# Editing a minibinder against a bacterial L-ornithine N(alpha)-acyltransferase

The starting design was a 69-residue minibinder whose three helices lay against a bacterial L-ornithine N(alpha)-acyltransferase.

Target sequence: MHGDQTTPAKSGFMQMLRPHTMGAAAHSAITWFKPPLGFASPIRFPHPPVSLGRMGPLEVRLAQDKRDVKRAQKLRYKVFYKDGSAIADAAAILAQRDKDAFDKICDHLMVIDHAAKPTLSGRQPVVGTYRLLRHETAIKHGGFYTDNEFDLSGMIERHAGLRFLELGRSCVLPRYRNKRTVELLWQGIWSYVKQNHFDVMIGCASFEGTDPDRLALPLSFLHHHARAPEAWRARAHPQRYVEMNRMPKEAVDAKAAMRMLPPLIKGYLRLGAHIGDGAVIDHQFGTTDVLIVMPVAAIGAKYIEHFGGEARAA

Starting binder: MSLDINSEEFLDKLNEVILEEIRRRGLEEVALEIYREAARSSGGSSDDDSAASIAAVTVARVYLLLALR

Computed backbone of the complex, before any changes:
Amino acid sequence: MHGDQTTPAKSGFMQMLRPHTMGAAAHSAITWFKPPLGFASPIRFPHPPVSLGRMGPLEVRLAQDKRDVKRAQKLRYKVFYKDGSAIADAAAILAQRDKDAFDKICDHLMVIDHAAKPTLSGRQPVVGTYRLLRHETAIKHGGFYTDNEFDLSGMIERHAGLRFLELGRSCVLPRYRNKRTVELLWQGIWSYVKQNHFDVMIGCASFEGTDPDRLALPLSFLHHHARAPEAWRARAHPQRYVEMNRMPKEAVDAKAAMRMLPPLIKGYLRLGAHIGDGAVIDHQFGTTDVLIVMPVAAIGAKYIEHFGGEARAA
Amino acid sequence: MSLDINSEEFLDKLNEVILEEIRRRGLEEVALEIYREAARSSGGSSDDDSAASIAAVTVARVYLLLALR
Repeated sequence: MHGDQTTPAKSGFMQMLRPHTMGAAAHSAITWFKPPLGFASPIRFPHPPVSLGRMGPLEVRLAQDKRDVKRAQKLRYKVFYKDGSAIADAAAILAQRDKDAFDKICDHLMVIDHAAKPTLSGRQPVVGTYRLLRHETAIKHGGFYTDNEFDLSGMIERHAGLRFLELGRSCVLPRYRNKRTVELLWQGIWSYVKQNHFDVMIGCASFEGTDPDRLALPLSFLHHHARAPEAWRARAHPQRYVEMNRMPKEAVDAKAAMRMLPPLIKGYLRLGAHIGDGAVIDHQFGTTDVLIVMPVAAIGAKYIEHFGGEARAA
Repeated sequence: MSLDINSEEFLDKLNEVILEEIRRRGLEEVALEIYREAARSSGGSSDDDSAASIAAVTVARVYLLLALR
């Protein structure tokens, strides 16, 4: 077992997480955003190609009609309400679907397992989904889903030349929560973002629980150290606003707070996302929600700026 | 005066916490596999920008896996 301590294998893993390395990130980012072969129109279609990737028997694609949207809604119901902690109303129970008014105006990513037995409808099962809402569509219908919790208007106005995309309603069947499905979902999201030239992704990210006093440390950490700069700052609506600044900055142990962050929030922070001002309790899902704002261009560039020799501590 | 989300110190602390969690969850081999696969599909470039992007994508993929229910 010689060569395991600070050896190449262990050093290689640690180096995987290090921010350095000589420009490889830019090439990888470009590869990830390349459109599928055969997509060659100089004019952008309102509906990009349906299939966004395949990995073995799994395919990620966009819903094409109301029947596909119902398939996504049934999956969400199973994951959120039957297997999860969300509270369904009578209409959702009767229909066996998680649905709301936004479903009609969103694009829906779906992961399809072509090797699985067809459902009763005769179609292959949908095993994963994401809901995607374009700002230009949302404004025709009263705004984003996120506008129910956060006032996005000022931030979007300050960046009027940029295209905003809302992500939400992500879920995957438990037996499909594996490397292959995760990679396909990311491929689908990034293909969609690149093909449609989105500049900013937004959405809510959740802590489990509805008692913000139990979340004082991580909420205070986000408030003091991860808030969006003023140009990118949006706030929870006043009637729903939960104070995140619950500890003095000097009392916040940054690493302890980071350990309390949900994986999704840690991942977004690692990619350079910003956090909005204020949290919101979501009693339906049993969560404390914060706003995530992620400029798409920042993923590789911010990382390079801080570790490529041009970043300097003040 | 504040710990800047984009600062080298912030990223170093966050990476340490991420590594601790990956190890605690027994996900080192999964994370390494995702990393190697991303590196291979990037065409094998060794410059810092590609490796940093590969690491960030790897973290995002691992954490999406952890966040799914």

The binder's N-terminal loop rested on target H225 and A226. Helix 1 sat between target F13, M14 and L17 and a basic stretch running from target K255 to R270. Helix 2 reached target F13 and K179, while helix 3 covered a largely hydrophobic surface including target W32, V182, W186 and P263.

All structures here were modelled, so every effect on binding is a prediction rather than a measurement.

## 1. A52G

A52G, in helix 3, left predicted binding essentially unchanged. The alanine had only grazed the target around P19, H20 and T21, so its methyl group probably contributed little. Glycine made no lasting contact, and binder T58 left target M16 as the pose shifted. The edit was not kept.

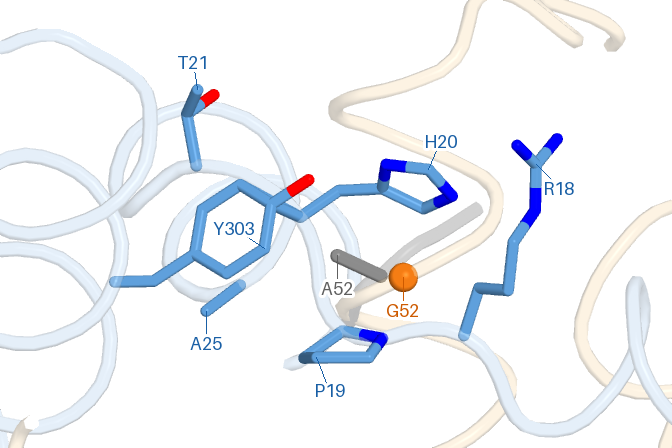
A52G near target P19, H20 and T21, with the old side chain gray, the new one orange and target residues blue. These views use one predicted model apiece and draw its polar contacts as dashes; the discussion ignores those that don't recur across predictions.

## 2. L32F and S53Y

Combining L32F in helix 2 with S53Y in helix 3 reduced predicted binding. Binder L32 had rested on target F13, and binder S53 had brushed target A25 and S28. The mutant could not be placed reliably. Either new ring might have crowded the interface, but their effects could not be separated.

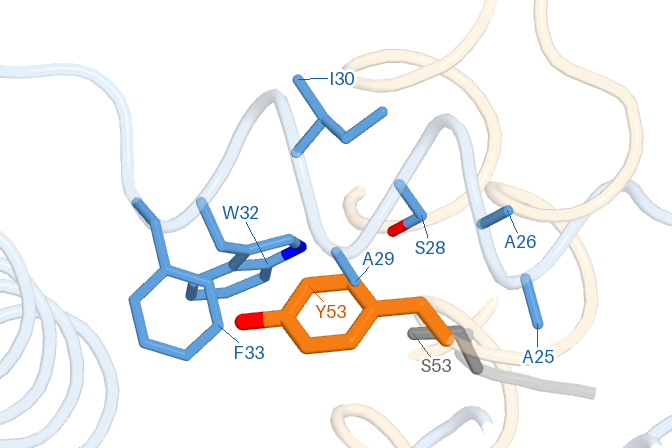
S53Y overlaid on the earlier pose, with target A25, S28 and W32.

## 3. E20Q

The helix 1 mutant E20Q was predicted to bind more weakly. The glutamate had formed a salt bridge with target R259. Glutamine has a similar shape but no charge, so losing that pairing was the likely cause, although no dependable pose emerged to confirm it.

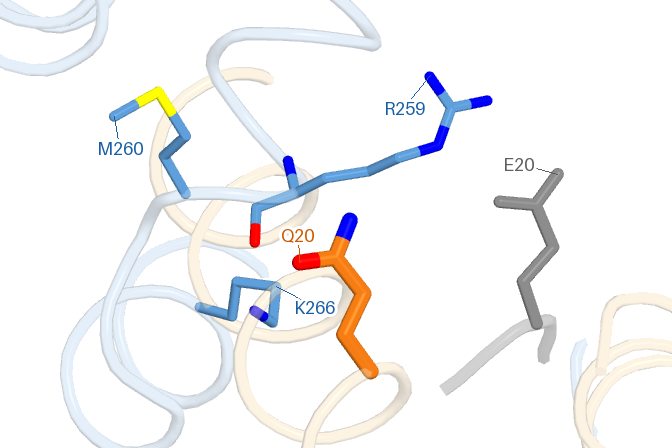
E20Q overlaid on the earlier pose, with target R259, M260 and K266.

## 4. Y63D

With Y63D in helix 3, predicted affinity was lower. The tyrosine had lain across target P263, K266 and G267, whereas the mutant's placement was uncertain. An acid might seem suited to a nearby lysine, but the short aspartate probably could not replace the ring's broad packing surface.

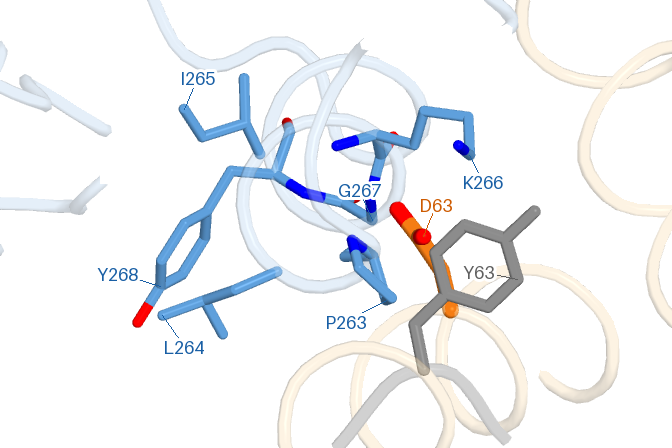
Y63D overlaid on the earlier pose, with target P263, K266 and G267.

## 5. Y35F and L68S

Y35F in helix 2 and L68S in helix 3 gave a mutant predicted to bind worse. Binder Y35 had touched target M16, and binder L68 had nestled against target V172 and R177. Trading leucine for a small polar residue was chemically more drastic than removing a hydroxyl, but neither edit was tested alone and the new contacts were unresolved.

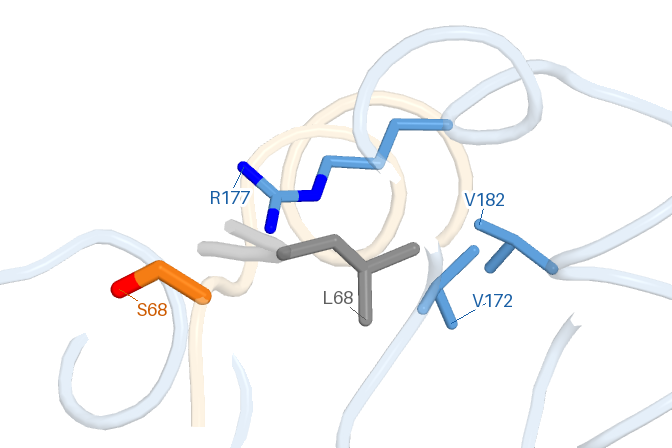
L68S beside target V172, R177 and V182.

## 6. N6Y

N6Y, in the N-terminal loop, reduced predicted binding. The asparagine had leaned on target K302. A bulky ring may have fitted poorly there, though without a trustworthy pose this remained a guess. The starting design was still the best design so far.

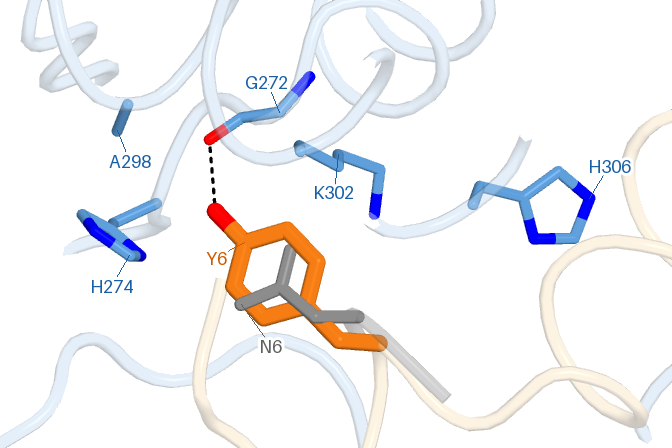
N6Y with target G272, H274 and K302.

## 7. L14W

The helix 1 edit L14W was predicted to make binding far tighter. Tryptophan met the same target residues as leucine had: M258, K266, L269 and R270. Its larger ring plausibly filled the site better, since the long stems of lysine and arginine also offer nonpolar surface.

The pose shifted too. Binder I5 gained target F221 and H225, while binder F10 lost target F221 and binder N15 and I18 lost target R270. This mutant became the best design so far.

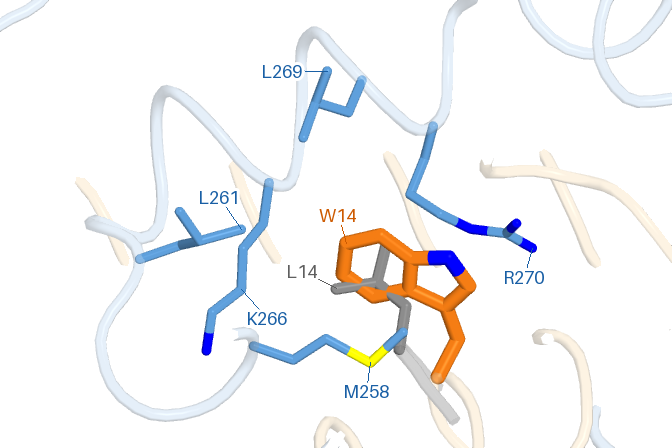
L14W among target M258, K266, L269 and R270.

## 8. L11W and L68W

Adding L11W in helix 1 and L68W in helix 3 made predicted affinity much lower. Binder L11 had contacted target P19 and M22, and binder L68 had fitted against target V172, R177 and V182. No reliable arrangement was found, perhaps because one or both sites lacked room for tryptophan.

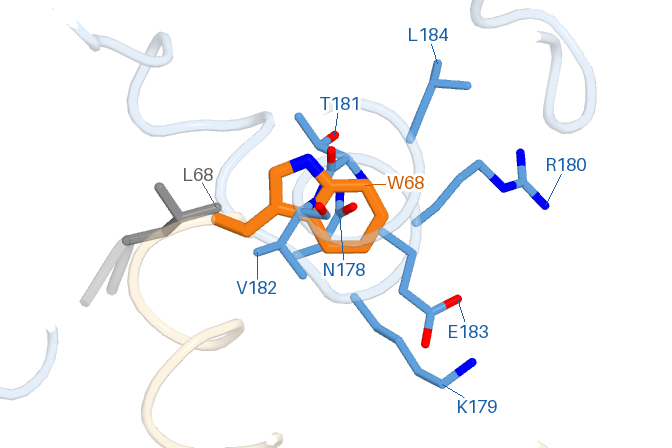
L68W overlaid on the earlier pose, with target N178, K179 and V182.

## 9. I5V

Predicted binding was about the same after I5V in the N-terminal loop. Valine, also branched and hydrophobic, preserved the packing against target F221, H225 and A226 and the backbone hydrogen bond to target H225. It picked up target L269, while binder M1 slipped off target P229. The edit was not carried forward from this mutant.

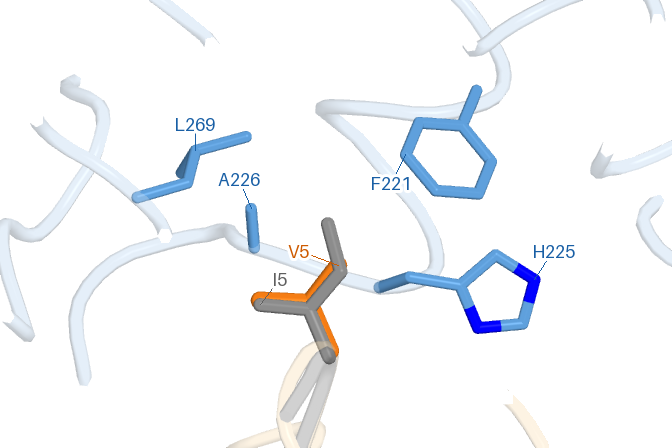
I5V against target F221, H225, A226 and L269.

## 10. N15D

N15D, in helix 1, greatly reduced predicted binding. The asparagine had touched target L17 and hydrogen-bonded to its backbone. Aspartate adds a charge and lacks the amide's hydrogen bond donor, either of which could have been costly. The mutant's pose was too uncertain to tell.

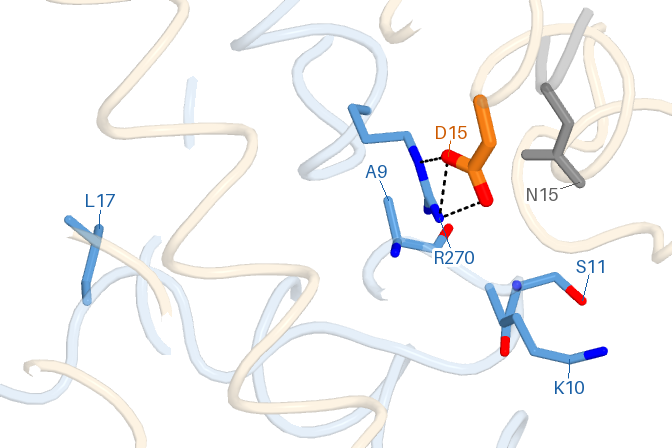
N15D with target K10, L17 and R270.

## 11. R40Q

The modelled interface improved with R40Q in helix 2. The arginine had only skimmed target L37, and glutamine held no consistent contact, so local contacts did not explain the gain. In the shifted pose, binder F10 and L19 gained target F221 and M14, respectively, although the salt bridge from binder E21 to target K266 was lost. R40Q joined L14W in the best design so far.

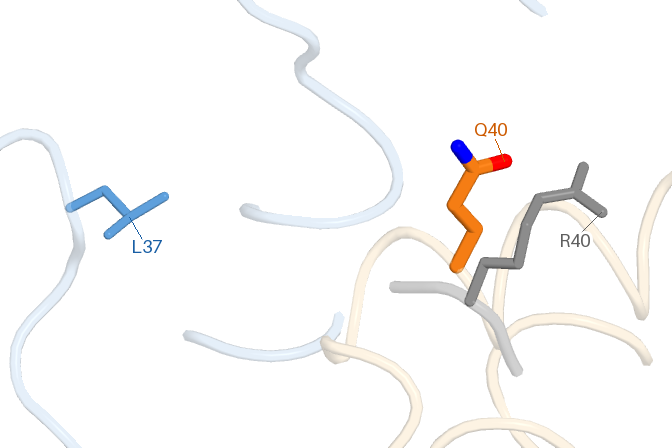
R40Q near target L37.

## 12. Y63T and L66W

With Y63T and L66W, both in helix 3, the modelled interface deteriorated sharply. The tyrosine had covered target K266, G267 and R270, but threonine reached only the lysine. The new tryptophan kept leucine's contact with target P263 and added target K266, while binder F10 and V57 lost packing elsewhere. Losing the tyrosine ring was a plausible cause, consistent with Y63D, but L66W may also have contributed.

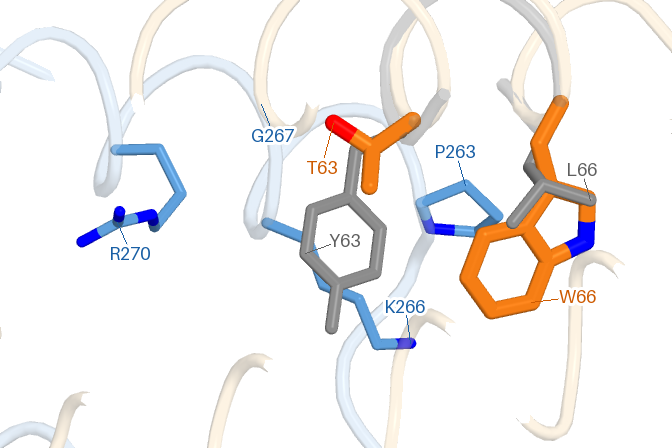
Y63T and L66W against target P263, K266, G267 and R270.

## 13. N6E and Y63D

The mutant carrying N6E in the loop and Y63D in helix 3 was predicted to bind far more weakly. By this stage, binder N6 hydrogen-bonded to target R270 and the backbone of target L269, and binder Y63 lay along the same target helix. Despite the basic surroundings, the acids produced no convincing pose. Charge attraction apparently could not replace specific hydrogen bonds and packing, though each edit's share was unknown.

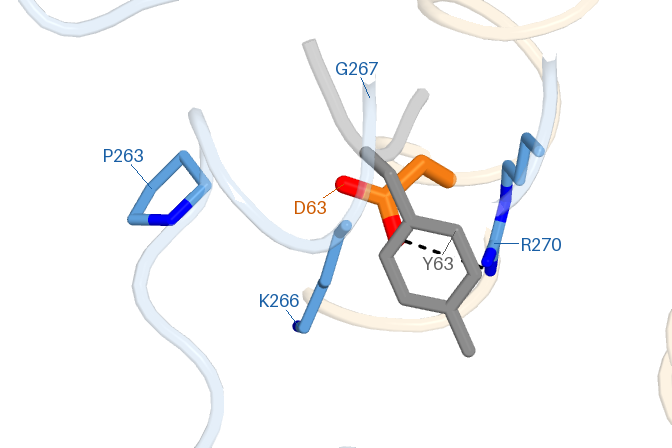
Y63D with target P263, K266, G267 and R270.

## 14. L19S and A38L

Predicted affinity was far lower with L19S in helix 1 and A38L in helix 2. Binder L19 had engaged the hydrophobic cluster of target F13, M14 and L17, whereas binder A38 had scarcely reached target H306. Serine may have left the cluster uncovered, or the new leucine may have crowded its neighbours. No clear pose distinguished these possibilities.

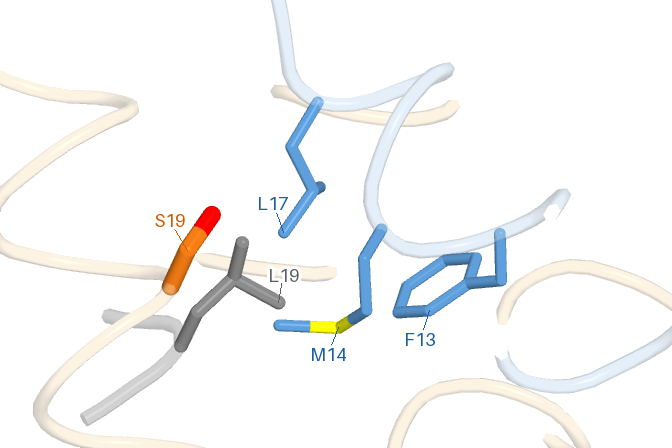
L19S beside target F13, M14 and L17.

## 15. I5V and L32E

Together, I5V in the loop and L32E in helix 2 improved predicted binding. Valine retained isoleucine's contacts and added target A226. Where leucine had simply touched target F13, glutamate lay against target G12, F13 and M14 and hydrogen-bonded to the backbone of the latter two. A carboxylate suits the exposed backbone NH groups at the start of such a helix.

Binder A55 also gained target M16, while binder N15 lost its hydrogen bond to target L17. The earlier neutral result for I5V pointed toward L32E, but that test preceded R40Q, so the attribution remained tentative. Both edits were kept.

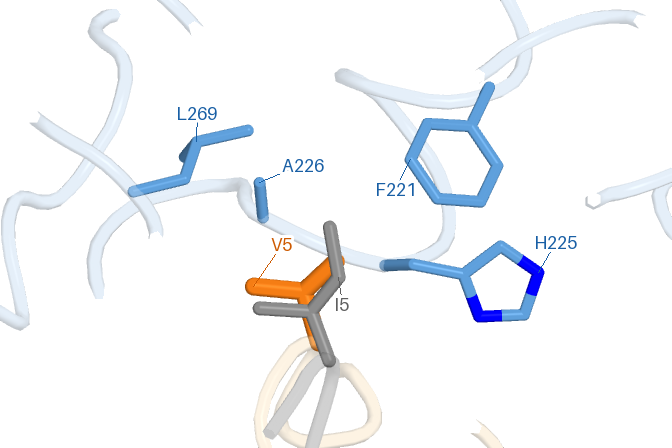
I5V beside target F221, H225, A226 and L269.

## The final design and what the predictions favor

The overall best design carried I5V, L14W, L32E and R40Q. It was predicted to bind far better than the start, with a confidently modelled interface.

Final binder: MSLDVNSEEFLDKWNEVILEEIRRRGLEEVAEEIYREAAQSSGGSSDDDSAASIAAVTVARVYLLLALR

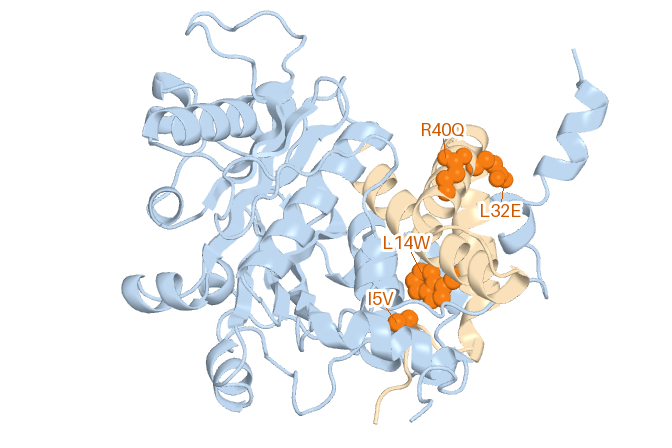
The final complex, with the target pale blue, the binder pale orange and side chains that differ from the start as orange spheres.

The predictions favor aromatic packing around target K266 and R270, supplied by binder W14 and Y63. They also favor a branched hydrophobic residue at binder position 5 and, on the weaker evidence of paired edits, leucines at positions 19 and 68.

The favored polar residues mostly have specific partners: binder E20 with target R259, binder N6 with target L269 and R270, binder N15 beside target L17, and probably binder E32 with the backbone of target F13 and M14. Glutamine is preferred over arginine at binder position 40, for unclear reasons.

In the binder, the predictions argue against neutralizing E20, shrinking Y63, or putting aspartate at position 15 or tyrosine at position 6. Extra bulk helped the modelled interface at position 14, but every other mutant with an enlarged aromatic side chain fared worse, so size needs to match the individual site.